# Nanobody mutations at an interface with 3-oxoacyl-[acyl-carrier protein] reductase

The target is 3-oxoacyl-[acyl-carrier protein] reductase from Alphaproteobacteria.

Target sequence: MRVAIVTGAAAGIGAATAARLLADGFHVCTVDRAEADAPAHENRLDLVEDLVDPAAPARIVGAVLERFGRVDVLVNNAGVGGARAVHETDDAGWSRIIETNLTTAFRMSREVLPDMLARGAGCIIHVASIFGLVGWRNNAAYAASKAGIDGLTRQMTADYAPRGIRVNAVAPGLILTTMTERLLTDAVYRELILQGTPVGRAGDVRDVANVIAFLASDDAAFVCGQTIAVDGGWTAARVRNSE

Starting nanobody, numbered sequentially along the chain: QVQLQESGGGLVQAGGSLRLSCAASERTLGEYNVGWFRQGPGKEREFAAAIDNILGFTYYADSVKGRFTISRDNDKNTVYLQMNSLKPDDTAVYYCAATAREFSDRPGKPKSWDYWGQGTQVTVSS

Here is the predicted structure of the unmutated complex.
């Protein structure tokens, strides 16, 4: 039975990913600052941890190894946003975003790697963002942190692919639930979603979870070092939707 | 920790307007998703509007679309809720909420928000 850790798993992409991996037969450890909002499941271990605590990775991986005996997949999904330009970002705000989005992924990866190396097998998937690939105004620290994930993905591939460990990233685009999409105004939807996203709609958290599940599966055995945009074409093409 | 303070509530006649403000004491609100919730007499706290911290998208409950506008002024470190065409049913305590977590699938749920203000009363008379 394969074992996965998913961070940022109380809601959103993380929760959808945890649910998908459970359905695929994984034992799953969820990690979030908030308590999980899902029914108890015998194959799920739900931990409440703040990943910016440097000691949290040891507690998390220790608990998973005690309960399930191995870590086969790590999904680094925990993150925070930040809507400020460079000149508006103070050092504390910069550091908080970098630490939460990039340093925690590094720390969790560092902690699972001894087990994966000992077994000669493992899969690490980072959740980046299209805004680490393409510029957008007013998100300086966020963009830097997510671009750092892309660099870390490639560097880790160089170190660990020869050791049987695959490292990839997904870069989600605009992801909304049906409930959240109903809250969005028509003008914003047309200007940002329809005109910017070639498929003409926002993605769903399951669109991202499905790609993460593919990357965690044996079908992705030759996929290493990639940042895969899950964005309905947003980074790849410009189209004139509604023509 | 973020301490949020709402202001701008008060008594207004139906059809009138108010602008609510949400300010933070020690950290920039531009790093947060910011939302407004309201709680009418005998009701659960319900979502009204939000602005996200990555793209600046604005979100509105059906009951306020077209009448309420949320906006962010980074220079003043303030988020506003402009409320126009007010109705007696808009009478509620309005709460500002914030979270740095990436905006996900449940902005309408209070538990998706980490920090809350004390609330400001809005009363719309007929």
């Amino acid at each position: 039975m394969r074992v996965a850790i998913v961070t940022g798993a109380a809601a959103g992409i993380g929760a959808a990913t945890a649910a998908r991996l459970l359905a695929d037969g994984f034992h799953v450890c969820t990690v979030d600052r908030a308590e999980a909002d899902a029914p108890a499941h015998e194959n799920r271990l739900d931990l409440v941890e703040d990943l910016v605590d440097p000691a949290a990775p040891a507690r998390i991986v220790g608990a998973v190894l005690e309960r399930f005996g191995r870590v086969d997949v790590l999904v680094n999904n925990a993150g925070v946003g930040g809507a400020r330009a460079v000149h508006e970002t103070d050092d504390a705000g910069w550091s908080r975003i970098i630490e939460t989005n990039l340093t925690t992924a590094f720390r969790m990866s560092r902690e699972v790697l001894p087990d994966m190396l000992a077994r000669g097998a493992g899969c690490i998937i980072h959740v980046a963002s299209i805004f680490g690939l393409v510029g957008w105004r007013n998100n300086a620290a966020y963009a830097a942190s997510k671009a750092g994930i892309d660099g870390l993905t490639r560097q880790m591939t160089a170190d660990y692919a020869p050791r049987g460990i695959r490292v990839n990233a997904v870069a989600p685009g605009l992801i909304l639930t049906t409930m959240t999409e109903r809250l969005l105004t028509d003008a914003v939807y047309r200007e940002l979603i329809l005109q910017g996203t070639p498929v003409g709609r926002a993605g769903d958290v399951r669109d991202v979870a499905n790609v993460i599940a593919f990357l965690a599966s044996d079908d992705a055995a030759f996929v290493c070092g990639q940042t895969i945009a899950v964005d309905g074409g947003w980074t790849a093409a410009r189209v004139r939707n509604s023509e | 920790q973020v301490q949020l303070q709402e202001s701008g509530g008060g008594l207004v006649q139906a059809g009138g307007s108010l602008r609510l403000s949400c300010a933070a004491s020690e950290r920039t609100l531009g790093e947060y998703n910011v939302g407004w919730f309201r709680q009418g007499p005998g009701k659960e706290r319900e979502f009204a509007a939000a602005i996200d911290n990555i793209l600046g998208f604005t979100y509105y409950a059906d009951s306020v679309k077209g009448r309420f506008t949320i906006s962010r002024d980074n220079d003043k470190n303030t988020v506003y809720l402009q409320m126009n065409s007010l109705k007696p049913d808009d009478t509620a305590v309005y709460y500002c909420a914030a979270t740095a977590r990436e905006f996900s699938d449940r902005p309408g749920k209070p538990k998706s928000w980490d920090y809350w203000g004390q609330g400001t009363q809005v009363t719309v008379s007929s």

All structures and binding effects described here are computed predictions, not laboratory measurements.

## Round 1: p.Ala100Met

The CDR3 mutation p.Ala100Met leaves predicted binding about level and is not kept. Methionine retains alanine's contact with target Val80 and reaches Arg96, but loses a backbone hydrogen bond to Gly81. The two effects may cancel.

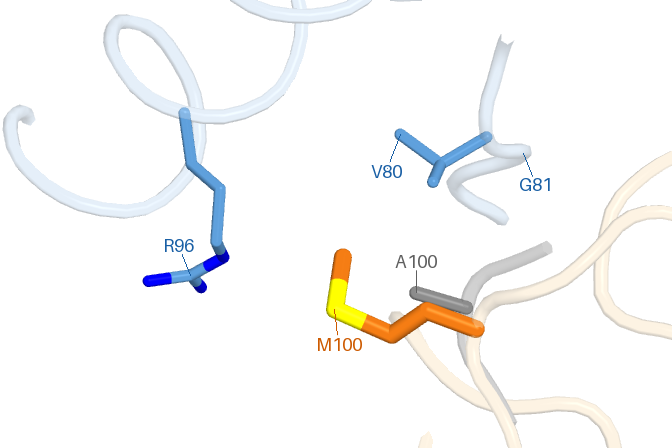
Binder p.Ala100Met with target Val80, Gly81 and Arg96 (old side chain gray, new one orange, target residues blue). These views use one predicted model apiece and draw its polar contacts as dashes; the discussion ignores those that don't recur across predictions.

## Round 2: p.Ile54Leu and p.Phe57Thr

In CDR2, p.Ile54Leu with p.Phe57Thr makes little predicted difference, so the working design stands. Leucine still meets target Phe131 and Tyr142 but leaves Gly81. The smaller threonine keeps target Leu184 and Val188 while giving up Leu174 and Leu192. This thinner packing appears tolerated.

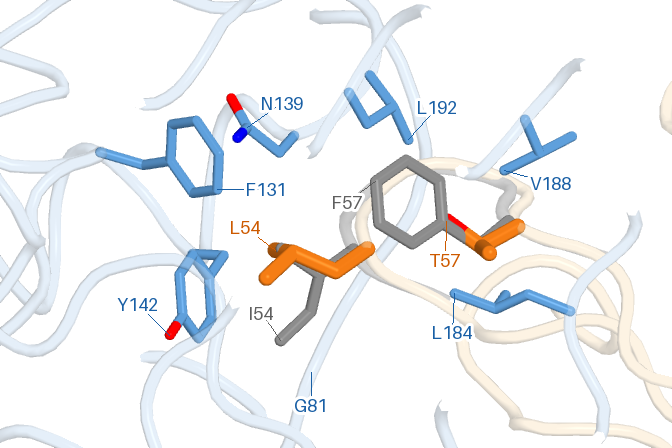
Binder p.Ile54Leu and p.Phe57Thr with target Phe131, Tyr142, Leu184, Val188 and Leu192.

## Round 3: p.Ile54Val and p.Tyr59Thr

Combining p.Ile54Val with p.Tyr59Thr gives a predicted loss, and both are dropped. Isoleucine originally contacts target Gly81, Phe131 and Tyr142, while tyrosine lies against target Thr180, Leu183 and Leu184. Shorter side chains may underfill these patches, but the variant cannot be placed reliably.

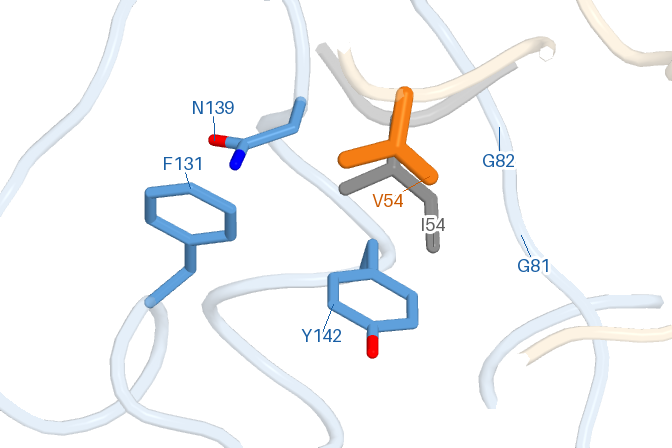
Binder p.Ile54Val beside target Gly81, Phe131 and Tyr142.

## Round 4: p.Glu31Leu

With p.Glu31Leu in CDR1, the nanobody is predicted to bind more weakly, so glutamate stays. Although near the target's acidic Asp90, it touches Gly93 and forms a salt bridge with Arg96. Leucine cannot pair with that charge, a plausible cause, though the new pose is uncertain.

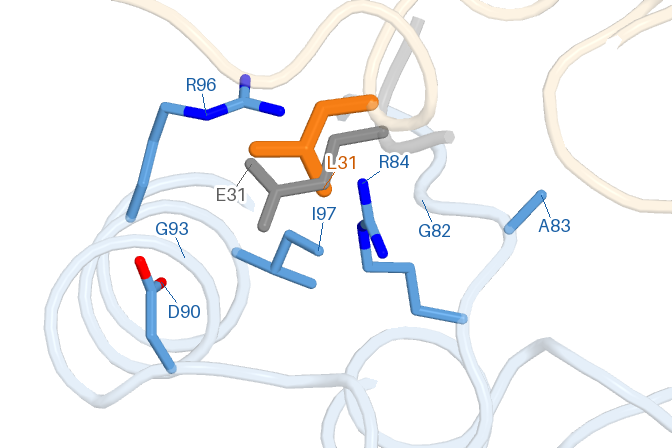
Binder p.Glu31Leu with target Asp90, Gly93 and Arg96.

## Round 5: p.Leu55Phe

The CDR2 mutation p.Leu55Phe brings a predicted gain and enters the working design. Leucine contacts target Phe131 and Trp136. Phenylalanine keeps both, adds Leu174 and Trp234, and hydrogen-bonds through its backbone to Trp136. Its broad ring probably fills this largely aromatic pocket more completely.

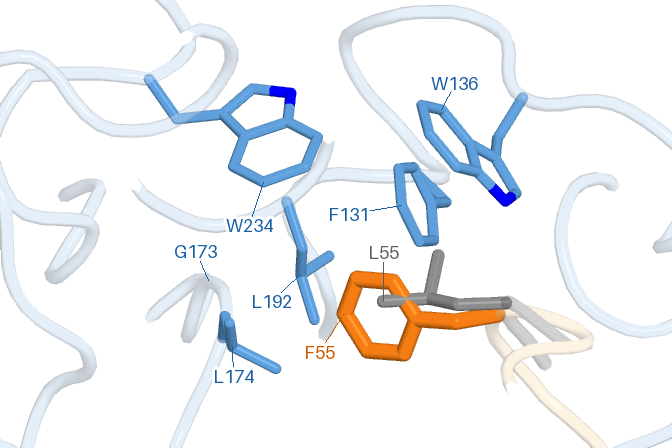
Binder p.Leu55Phe among target Phe131, Trp136, Leu174 and Trp234.

## Round 6: p.Ile54Tyr

On its own, p.Ile54Tyr comes out far behind in the prediction and is discarded. Isoleucine fits against target Gly81, Phe131 and Tyr142, whereas tyrosine yields no dependable pose. A rigid ring with a polar tip may be too bulky here.

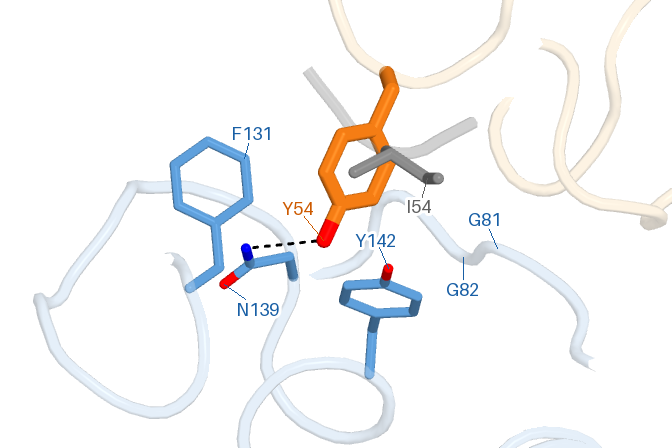
Binder p.Ile54Tyr with target Gly81, Phe131 and Tyr142.

## Round 7: p.Ile54Phe and p.Arg101Pro

A large predicted loss follows p.Ile54Phe with p.Arg101Pro, and neither is retained. A ring again replaces isoleucine beside target Phe131 and Tyr142, while proline replaces a CDR3 arginine that only grazes target Asp32 and Ala34. Crowding or a constrained backbone could be responsible, but the binding geometry is unresolved.

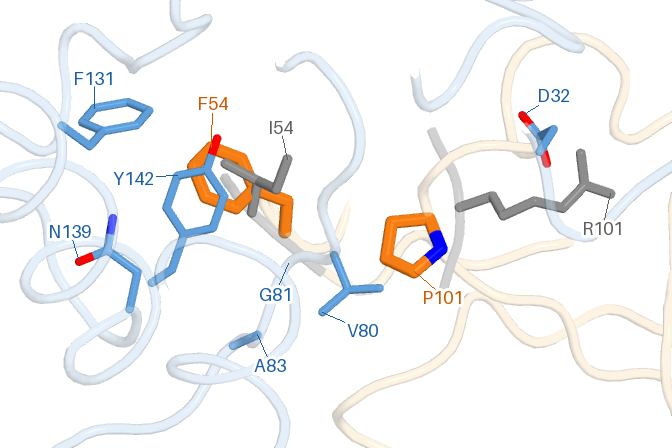
Binder p.Ile54Phe and p.Arg101Pro with target Asp32, Val80, Phe131 and Tyr142.

## Round 8: p.Glu102Trp and p.Lys111Gln

The variant carrying p.Glu102Trp and p.Lys111Gln in CDR3 is predicted to bind much more weakly and is set aside. In the working design, the glutamate has no stable target partner, while the lysine pairs with target Asp37. Added bulk or lost charge may matter, but no trustworthy pose distinguishes them.

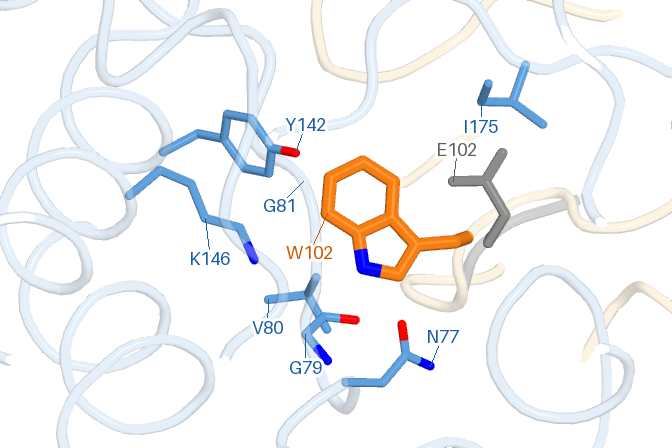
Binder p.Glu102Trp, overlaid on the earlier design's pose, with target Gly79, Tyr142 and Lys146.

## Round 9: p.Lys109Arg

Predicted binding is essentially unchanged by p.Lys109Arg, and the working design stays as it is. Unlike lysine, which has no persistent contact, this CDR3 arginine forms a salt bridge with target Asp37. Possibly offsetting that, binder Phe55 loses target Trp234, and binder Asp105 loses its hydrogen bond to target Gly12.

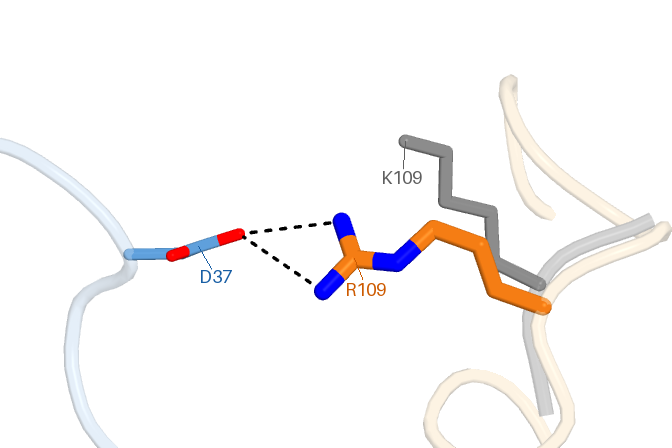
Binder p.Lys109Arg with target Asp37.

## Round 10: p.Ile54Phe and p.Phe57Leu

Together, p.Ile54Phe and p.Phe57Leu come out behind in the prediction and are not adopted. The new phenylalanine trades target Gly81 for Asn139, and the leucine trades target Trp136 for Leu184. Binder Gly30, Asn53 and Phe55 lose backbone hydrogen bonds to target Ala83, Gly82 and Trp136, respectively, suggesting that the loops sit less snugly.

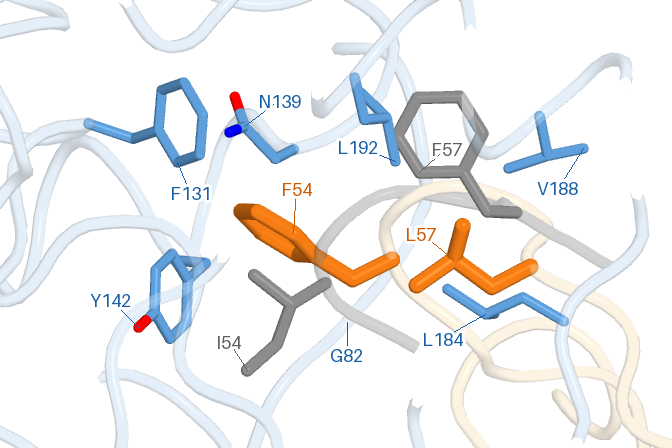
Binder p.Ile54Phe and p.Phe57Leu with target Phe131, Asn139, Tyr142, Leu184 and Val188.

## Round 11: p.Arg101Tyr

The mutation p.Arg101Tyr produces a large predicted loss, so arginine remains. Where arginine brushes target Asp32 and Ala34, tyrosine hydrogen-bonds to Arg33 and rests against it and Val80. Contacts elsewhere are both gained and lost, and they do not readily explain so large an effect.

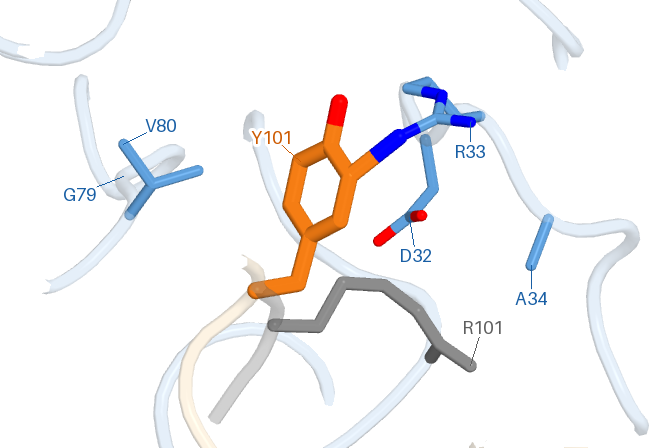
Binder p.Arg101Tyr near target Asp32, Arg33, Ala34 and Val80.

## Round 12: p.Tyr59Ile and p.Lys109Arg

With p.Tyr59Ile and p.Lys109Arg, the nanobody is predicted to bind more tightly, and both join the working design. Isoleucine preserves tyrosine's contacts with target Thr180, Leu183 and Leu184, while the arginine finds no steady partner here. Binder Phe55 gains target Ile130 and Gly173, and binder Phe57 gains target Leu176. Because p.Lys109Arg alone is neutral, isoleucine is the likelier contributor, its compact hydrophobic side chain perhaps letting CDR2 settle closer.

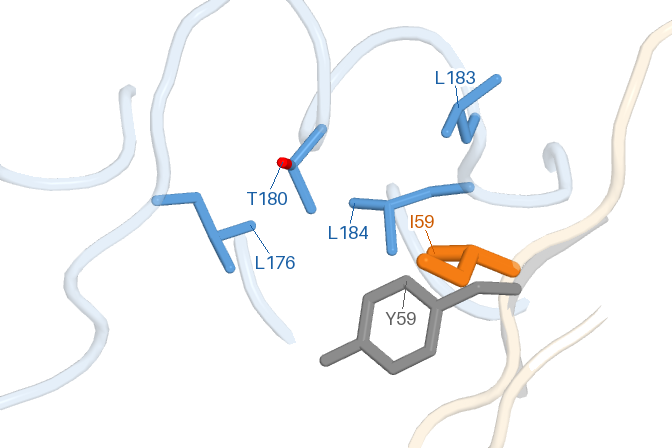
Binder p.Tyr59Ile with target Leu176, Thr180, Leu183 and Leu184.

## Round 13: p.Ile54Met and p.Arg101Ala

Pairing p.Ile54Met with p.Arg101Ala results in a predicted loss, and neither is carried forward. Methionine keeps target Tyr142 but loses Gly81 and Phe131, while alanine gives up arginine's marginal contact with target Asp32 and Ala34. Poorer packing by methionine is plausible, although either mutation could contribute.

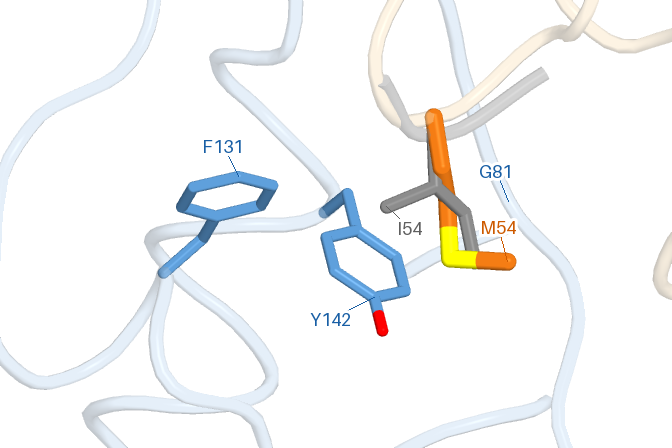
Binder p.Ile54Met beside target Gly81, Phe131 and Tyr142.

## Round 14: p.Gly30Ser and p.Phe103Leu

The combination of p.Gly30Ser and p.Phe103Leu comes out ahead in the prediction and is kept. In CDR1, serine preserves glycine's backbone hydrogen bond to target Ala83, adds packing against Ala83 and Arg84, and hydrogen-bonds to Arg84. In CDR3, leucine skims target Thr180, whereas phenylalanine has no consistent contact. The small polar serine offers the more visible explanation, but neither mutation is tested alone.

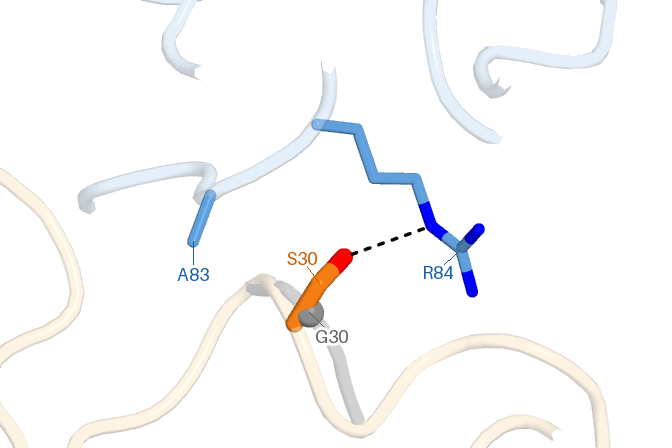
Binder p.Gly30Ser with target Ala83 and Arg84.

## Combined mutations: p.Gly30Ser, p.Leu55Phe, p.Tyr59Ile, p.Phe103Leu and p.Lys109Arg

This last working design is the best overall. It is predicted to bind far more tightly than the starting nanobody, and its interface is modelled with confidence.

Final sequence: QVQLQESGGGLVQAGGSLRLSCAASERTLSEYNVGWFRQGPGKEREFAAAIDNIFGFTIYADSVKGRFTISRDNDKNTVYLQMNSLKPDDTAVYYCAATARELSDRPGRPKSWDYWGQGTQVTVSS

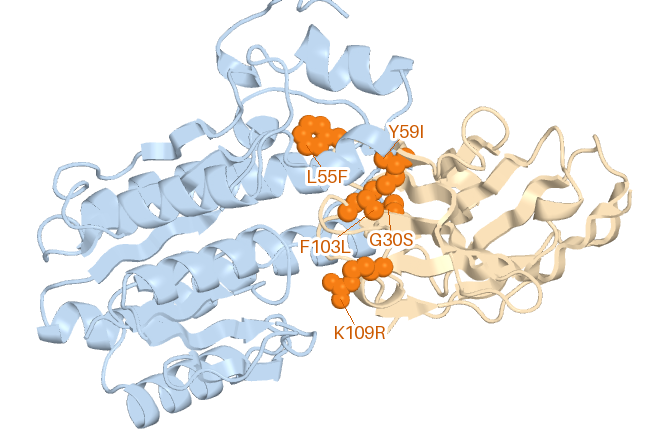
The whole final complex, with the target pale blue, the binder pale orange and the mutated side chains as orange spheres.

The predictions favor a hydrophobic CDR2 with carefully sized side chains. Binder position 55 benefits from an aromatic ring against target Phe131, Leu174 and Trp234. Binder position 54 suits isoleucine beside target Tyr142, as does position 59 against target Leu183 and Leu184. Binder Phe57 covers neighboring target leucines, although threonine is tolerated there alongside binder Leu54.

Polar contacts surround this core in the favored model. Binder Ser30 and Asn53 hydrogen-bond to the target loop from Gly82 to Arg84, and binder Ser104 and Asp105 to target Thr177 and Gly12, respectively. Binder Glu31 pairs with target Arg96, and binder Arg109 with target Asp37, though introducing that arginine alone brings no predicted gain.

In the binder, the predictions argue against tyrosine at position 54 or 101 and leucine in place of Glu31. They also disfavor phenylalanine, methionine or valine at 54, threonine at 59, proline or alanine at 101, and tryptophan at 102, but that evidence comes only from paired mutations.